Student: The target is NADH-quinone oxidoreductase subunit NuoE from Chloroflexota.

Its sequence is: MGLRETYAAEIDALLARYAQPRSAVLALLYLAQDEYGHLTDAAVREVAELIGVPPTDVFEVAGFYSLLYRQPVGRWVLQVCDDVPCCFCGAEELISALQDTLGIRVDQTTADGMFTLQRVKCLADCNRAPLLQANLEYYGNLEPAKIGELLDTLRARAASGEALSVSGRFAGQ

The starting minibinder is: SLERLFRRFLESLVREGEFEELIRRGISEEELRRILRHFIEFIRRFMDNEEDIELMMEDFRRFLRRFVR

Predicted starting complex, target first:
Amino acid sequence: MGLRETYAAEIDALLARYAQPRSAVLALLYLAQDEYGHLTDAAVREVAELIGVPPTDVFEVAGFYSLLYRQPVGRWVLQVCDDVPCCFCGAEELISALQDTLGIRVDQTTADGMFTLQRVKCLADCNRAPLLQANLEYYGNLEPAKIGELLDTLRARAASGEALSVSGRFAGQ
Amino acid sequence: SLERLFRRFLESLVREGEFEELIRRGISEEELRRILRHFIEFIRRFMDNEEDIELMMEDFRRFLRRFVR
């Protein structure tokens, strides 16, 4: 089912918000990603059609913007900073605890599709290490031994029917 | 110019305390700078209408408030 069939009114509102349709590209990509979980080729082409630009322009945005995912990801994307300062503050221990608790390795998704684990580079404030970003939510000062509590909270939010945006809606709020 | 608009946007974020608030709520300063650089590059590549850019900057400020628990 295409974006237009499900979100006609919201798409119309986003296109009307800006003087030029091309200005809505980021908002429409976030909408597509929230609907499909990641940006398929078809979704990118549909956004390009909606704003009247060549698909290659939209593929370029999808390829460089860090909150847009071209591959399937879990309902929660867990990103742990592994830069050198964060490694001194327990990042590898946090990653190991997550792998053990979730039963996956880095760059894998749990069998139920709930969590994807990734390493990211972050020139972060080590005072808050170990650091983790879950979709749009940032968690610091994590204790690896208590990571299960965070994961249970995230599972409960997904189970409650909370609209879990991998990147969150950009406009229309 | 676009560079002037970005400078004013960033200075406003700092002056109004939103930059510090986002850091206090848990986003690292380097992550916030990276996100802002990506946003600026997106605008530079895809937008050339000054009214839309200003509106996008307003929408982006609202979006940033959702990065932190």
């Amino acid at each position: 089912m295409g974006l237009r069939e499900t979100y006609a009114a919201e798409i119309d509102a986003l296109l009307a918000r800006y003087a030029q349709p091309r200005s809505a590209v980021l908002a429409l990509l976030y909408l597509a990603q929230d609907e499909y979980g990641h940006l398929t080729d078809a979704a990118v082409r549909e956004v390009a059609e909606l704003i009247g630009v060549p698909p290659t322009d939209v593929f370029e945005v999808a390829g460089f913007y860090s909150l847009l995912y071209r591959q399937p990801v879990g309902r929660w994307v867990l990103q742990v900073c592994d830069d050198v300062p964060c490694c001194f503050c327990g990042a590898e221990e946090l990653i190991s605890a997550l792998q053990d608790t979730l039963g996956i390795r880095v760059d894998q998704t749990t069998a139920d599709g709930m969590f994807t684990l990734q390493r990211v580079k972050c020139l972060a404030d080590c005072n808050r290490a170990p650091l983790l970003q879950a979709n749009l939510e940032y968690y610091g000062n994590l204790e690896p031994a208590k990571i299960g509590e965070l994961l249970d909270t995230l599972r409960a939010r997904a189970a409650s029917g909370e609209a879990l945006s991998v990147s969150g809606r950009f406009a229309g709020q | 110019s676009l560079e002037r608009l970005f400078r004013r946007f960033l200075e406003s974020l700092v002056r109004e305390g939103e930059f510090e608030e986002l850091i206090r709520r848990g986003i690292s300063e380097e992550e916030l700078r990276r996100i802002l650089r990506h946003f600026i590059e997106f605008i530079r590549r895809f937008m050339d209408n000054e009214e839309d850019i200003e509106l996008m900057m307003e929408d982006f400020r609202r979006f940033l408030r959702r990065f932190v628990r």

Tutor: Every structure and outcome here reflects a computed view of the interface, not a laboratory measurement.

Student: The first step changes the binder's glycine 26 to tryptophan and arginine 45 to lysine. What happens?

Tutor: Predicted affinity decreases, so the starting design remains the current lead. Gly26, in a loop, only grazes the target's Tyr138, while Arg45, in helix 3, forms a salt bridge with target Glu60 and rests against Phe64. The variant cannot be placed reliably. Tryptophan may crowd the loop, or lysine may replace arginine's broad, flat charged group poorly, but the effects cannot be separated.

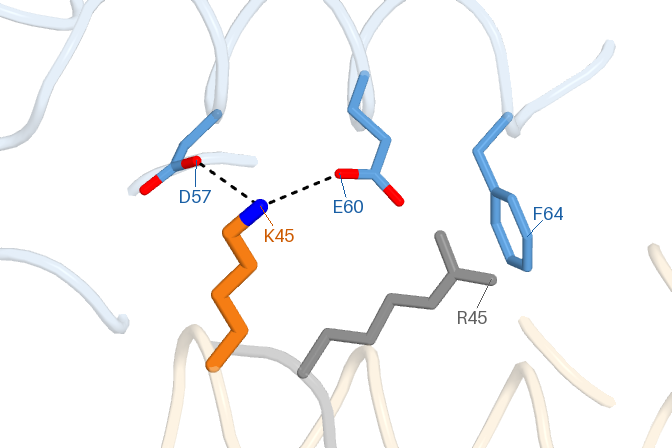
Arginine 45 to lysine, with the old side chain gray, the new one orange, and target Asp57, Glu60 and Phe64 blue. The close-ups each come from a single predicted structure, whose polar contacts are dashed; only those that persist from model to model count as bonds in the text.

Student: What about glycine 26 to aspartate?

Tutor: Predicted affinity is essentially unchanged, and glycine stays. Aspartate likewise only brushes the target's Tyr138. The binder shifts, and its Ser28 and Glu41 lose contact with target Tyr138 and Phe64, respectively, at no evident cost.

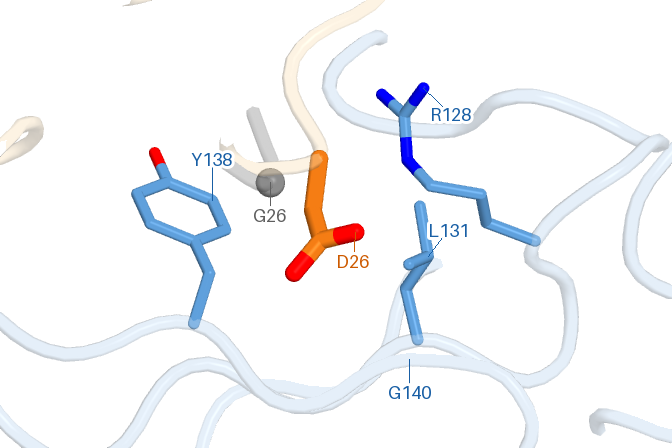
Glycine 26 to aspartate, with target Arg128, Leu131, Tyr138 and Gly140.

Student: And aspartate 59 to tyrosine with phenylalanine 60 to isoleucine?

Tutor: The pair is expected to reduce affinity and is dropped. Both sit in helix 4. Asp59 makes a salt bridge to the target's Arg17, hydrogen bonds to its Tyr18 and lies against its Phe170, while Phe60 only skims target Tyr65 and Phe170. No dependable arrangement emerges for the variant. Losing the charge pair is a plausible cause, though isoleucine may contribute.

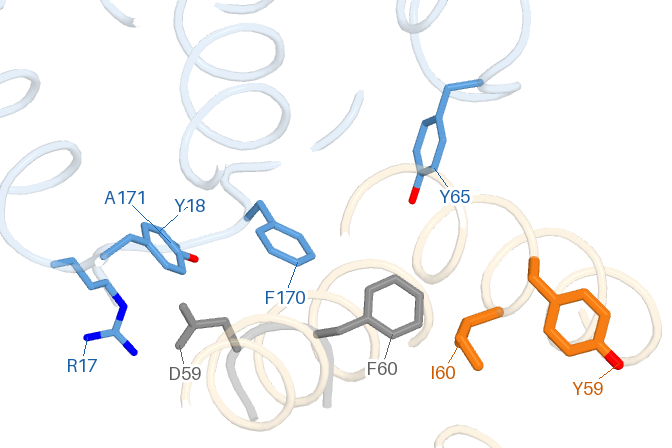
Aspartate 59 to tyrosine and phenylalanine 60 to isoleucine, laid onto the earlier design's pose, with target Arg17, Tyr18, Tyr65 and Phe170.

Student: How does leucine 55 to phenylalanine fare?

Tutor: This variant is expected to be a weaker binder, so leucine stays. From helix 4, Leu55 nestles against the target's Arg17 and Tyr18. A larger, rigid ring may not fit there, although the variant's placement is too uncertain to show its contacts.

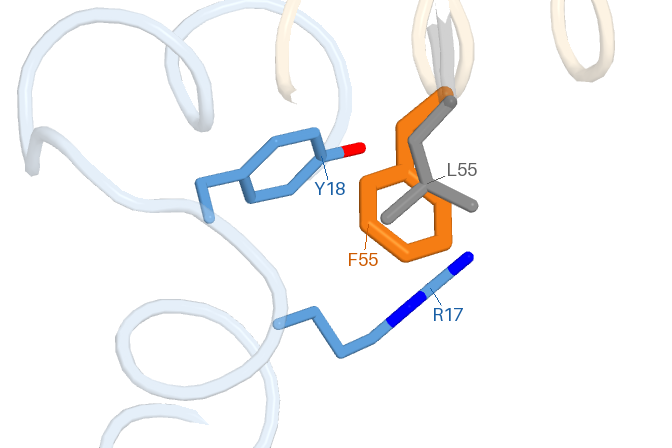
Leucine 55 to phenylalanine, with target Arg17 and Tyr18.

Student: What does glutamate 30 to tyrosine do?

Tutor: It is expected to enhance affinity, and the variant becomes the current lead. In helix 3, Glu30 hardly reaches the target's Leu123 and Ala124, whereas tyrosine lies against target Lys121 and Leu123. The ring probably suits leucine and lysine's hydrocarbon stem better than a carboxylate does. Elsewhere, the binder's His38 gains a hydrogen bond to the backbone of target Phe64, binder Phe42 meets that same residue, and Arg45 moves its packing from there to target Glu60.

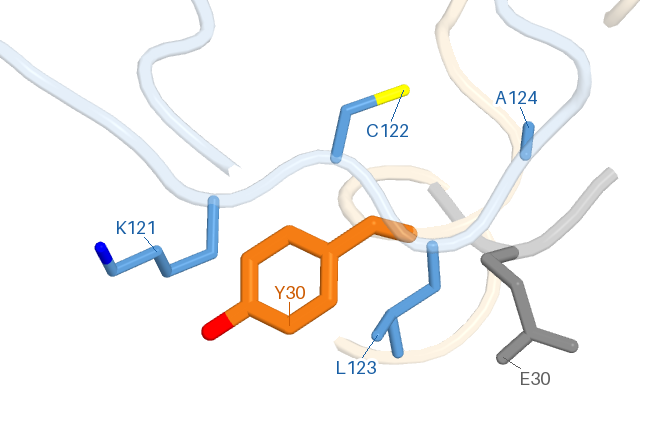
Glutamate 30 to tyrosine, with target Lys121, Cys122, Leu123 and Ala124.

Student: What comes of isoleucine 27 to methionine plus phenylalanine 60 to tryptophan?

Tutor: Predicted affinity decreases, and neither is kept. In the current lead, loop residue Ile27 lightly touches target Leu136 and Tyr138, and Phe60 now leans on target Phe170. Tryptophan might be too bulky there, but with paired substitutions and no trustworthy model of the complex, the cause stays open.

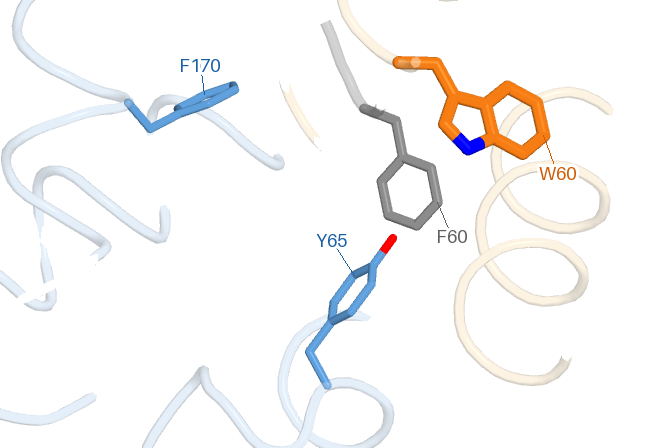
Phenylalanine 60 to tryptophan, with target Tyr65 and Phe170.

Student: And glycine 26 to aspartate again, on the current lead?

Tutor: Here it is expected to reduce affinity, so glycine remains. Gly26 now shares a backbone-to-backbone hydrogen bond with the target's Tyr138, while aspartate holds no lasting contact. The binder shifts, and its Arg45 replaces its Phe42 against target Phe64. The substitution may cost more than before because there is now a hydrogen bond to lose.

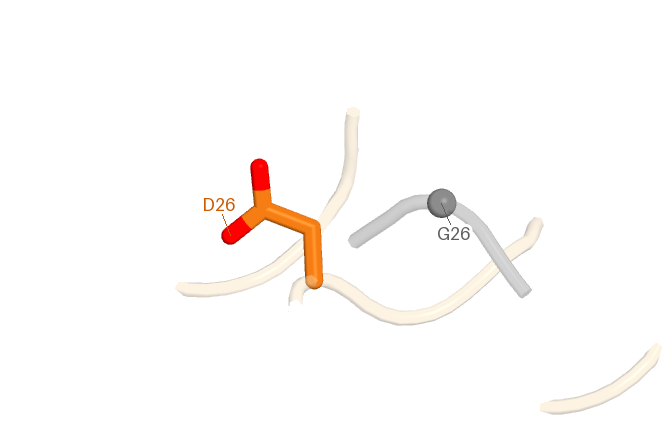
Glycine 26 to aspartate, with the old binder laid onto the new pose and no target residue close enough to draw.

Student: What happens with serine 28 to isoleucine?

Tutor: Predicted affinity decreases sharply, and the current lead stands. This loop serine hydrogen bonds to the target's Gln133 and sits against its Tyr138. The variant finds no convincing position on the target. Isoleucine removes the hydroxyl and adds branched bulk, which suggests that the loop needs something small and polar here.

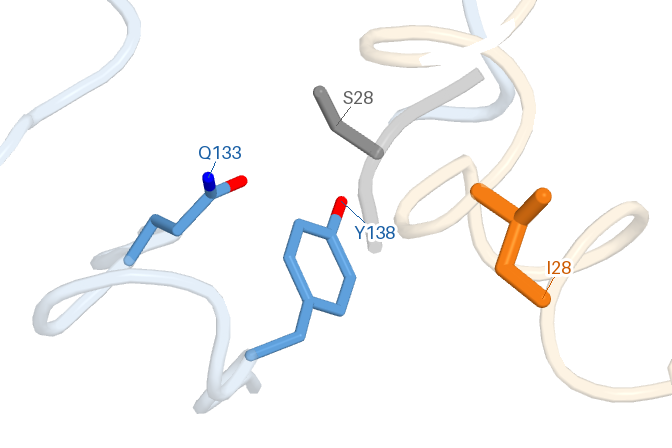
Serine 28 to isoleucine, laid onto the earlier design's pose, with target Gln133 and Tyr138.

Student: How about phenylalanine 42 to isoleucine?

Tutor: The result is expected to be a stronger binder and becomes the current lead. From helix 3, Phe42 contacts a hydrophobic target patch of Val25, Leu26, Val61, Phe64 and Tyr65. Isoleucine keeps all but Val25. The binder's Tyr30 also reaches target Ala124, and Arg45 gains a backbone hydrogen bond to target Arg22 while losing its packing against Glu60. A more compact hydrophobic side chain may let the helix settle better.

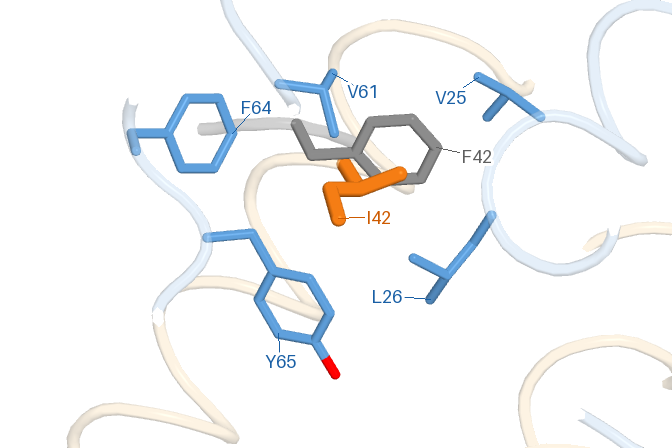
Phenylalanine 42 to isoleucine, with target Val25, Leu26, Val61, Phe64 and Tyr65.

Student: What follows from histidine 38 to arginine?

Tutor: It is expected to reduce affinity greatly and is discarded. His38, in helix 3, hydrogen bonds to the target backbone at Phe64 and Ser66 and lies against Phe64 and Tyr65. Arginine keeps these contacts except the bond to Ser66. Elsewhere, binder Glu41 loses target Phe64, Met56 loses target Phe170, and Arg45 loses its bond to target Arg22. A new salt bridge from binder Asp48 to Arg22 and contact between Phe60 and target Tyr65 apparently do not compensate. Arginine may be too long to engage Ser66.

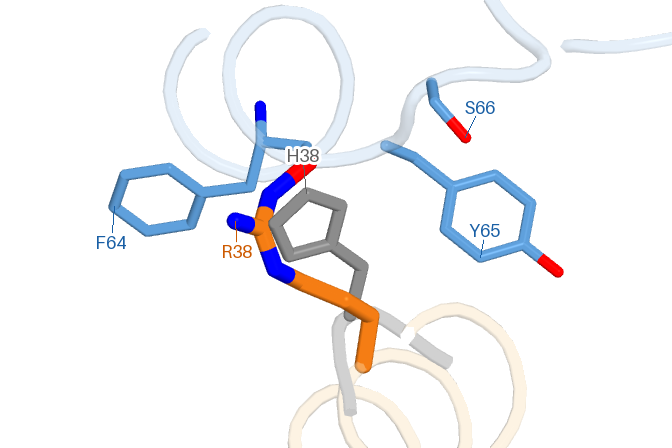
Histidine 38 to arginine, with target Phe64, Tyr65 and Ser66.

Student: And isoleucine 42 to serine together with arginine 66 to serine?

Tutor: That design is expected to be a much weaker binder, so the current lead is retained. Ser42 makes only faint contact with the hydrophobic patch that isoleucine covers. In helix 4, the binder's Arg66 hydrogen bonds to the backbone of target Arg169, whereas serine merely rests against that residue. Binder Gly26, His38 and Arg45 also lose hydrogen bonds, though Phe46 gains contact with target Val53. Uncovering the patch probably matters, but this step does not isolate it.

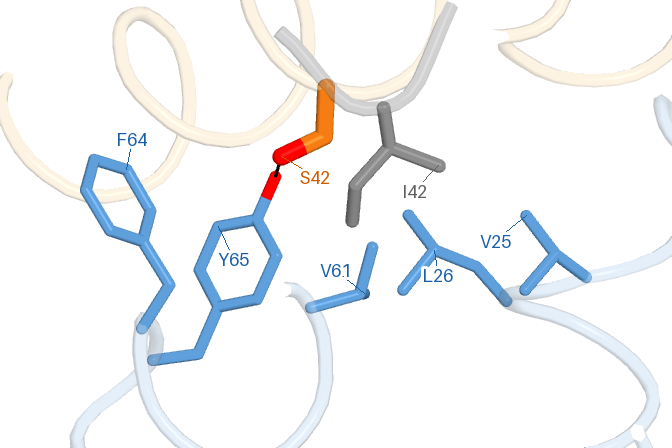
Isoleucine 42 to serine, with target Val25, Leu26, Val61, Phe64 and Tyr65.

Student: What about histidine 38 to glutamate with phenylalanine 67 to asparagine?

Tutor: Predicted affinity increases, and both enter the current lead. Glu38 gives up the bond to the target's Phe64 backbone, but lies along Phe64, Tyr65 and Ser66 and hydrogen bonds to both the backbone and side chain of Ser66. Alongside the arginine result, this suggests that engaging Ser66 matters.

In helix 4, Phe67 rests on target Leu136 and Ser165, which asparagine only brushes. Binder Ile27 loses Leu136, while Arg69 gains contact with target Glu137 and a salt bridge to Glu162, though it also nears the like-charged Arg157. Neither substitution can take the credit alone.

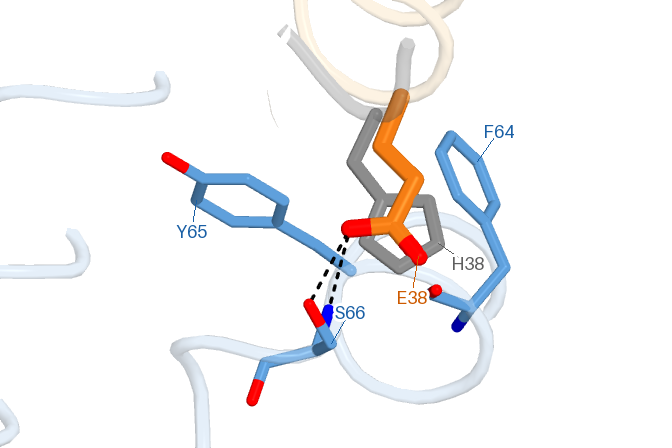
Histidine 38 to glutamate, with target Phe64, Tyr65 and Ser66.

Student: How does asparagine 67 to glutamate compare?

Tutor: Predicted affinity holds about level, so asparagine stays. Both side chains only skim the target around Leu136 and Ser165, and the added charge finds no partner. The binder's Phe63 trades contact with target Leu67 for Arg169.

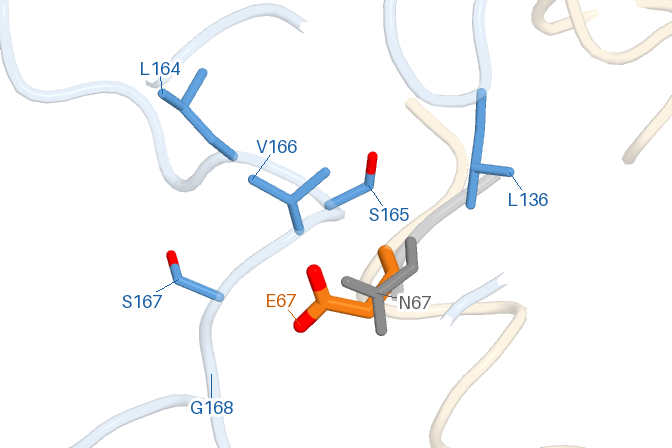
Asparagine 67 to glutamate, with target Leu136, Leu164, Ser165, Ser167 and Gly168.

Student: What does aspartate 52 to serine do?

Tutor: A large decrease in affinity is predicted, and aspartate is kept. From helix 4, Asp52 tucks against the target's Tyr18, Ala19 and Ser23, hydrogen bonding to Ser23 and to the backbone of Ala19 and Gln20. With serine, the binder's position becomes uncertain. A short hydroxyl side chain probably cannot sustain the carboxylate's network.

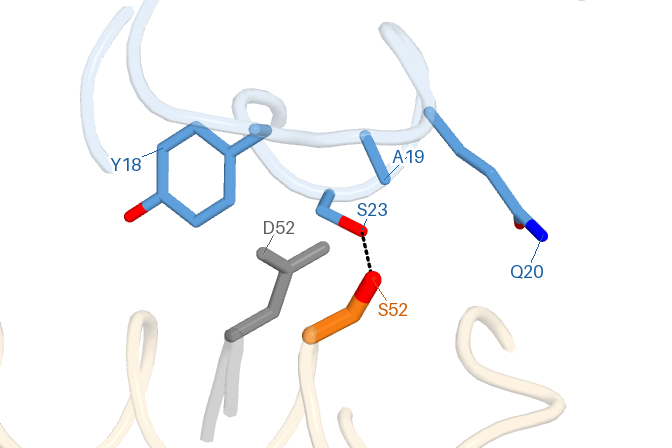
Aspartate 52 to serine, with target Tyr18, Ala19, Gln20 and Ser23.

Student: And leucine 2 to serine with isoleucine 35 to leucine?

Tutor: Together they are expected to enhance affinity, and both are carried forward. Position 2, in helix 1, has no persistent target contact either way. In helix 3, Ile35 touches target Leu67, while leucine also reaches Tyr65. Binder Phe46 gains packing against target Arg22 and loses Val58, Ser28 loses target Tyr138, and Glu38 loses target Phe64. Leucine branches farther from the backbone and may fit this surface better, but a contribution from Ser2 cannot be excluded.

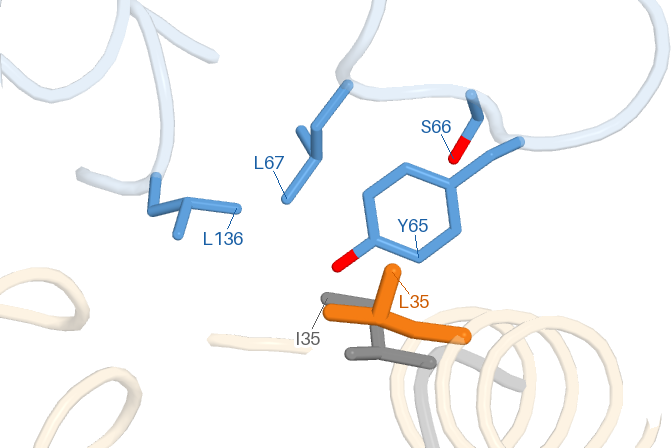
Isoleucine 35 to leucine, with target Tyr65, Ser66, Leu67 and Leu136.

Student: Which design is best overall?

Tutor: The current lead, carrying Ser2, Tyr30, Leu35, Glu38, Ile42 and Asn67. It is expected to be a much stronger binder than the starting design, and its interface is modelled with confidence.

Its sequence is: SSERLFRRFLESLVREGEFEELIRRGISEYELRRLLREFIEIIRRFMDNEEDIELMMEDFRRFLRRNVR

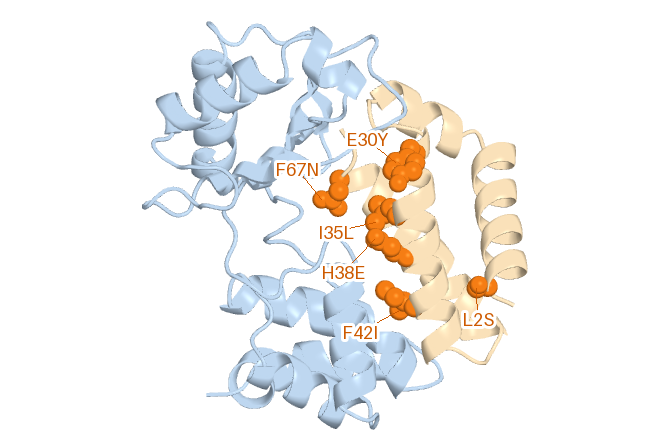
The whole final complex, with the target pale blue, the binder pale orange and the side chains that differ from the start as orange spheres.

Student: What does this target want from a binder?

Tutor: Along the binder's helix 3, the predictions favor a compact hydrophobic residue at 42 against target Leu26, Val61, Phe64 and Tyr65, and tyrosine at 30 near target Ala124. On evidence from paired substitutions, they also favor leucine at 35 and a hydrogen bond acceptor such as glutamate at 38, facing target Ser66.

In helix 4, they favor aspartate at 52 for the target's Ala19, Gln20 and Ser23, leucine at 55, and probably an acid at 59 opposite target Arg17. The binder's Arg45 pairs with target Glu60, and its Phe46, Met56 and Phe63 supply hydrophobic contacts, though none of these is tested alone. Position 67 accepts asparagine or glutamate about equally.

The predictions favor keeping the binder's loop residues Gly26 and Ser28 small. They argue against aspartate at 26, isoleucine at 28, arginine at 38, serine at 52, phenylalanine at 55 and, less certainly, a small polar residue at 42.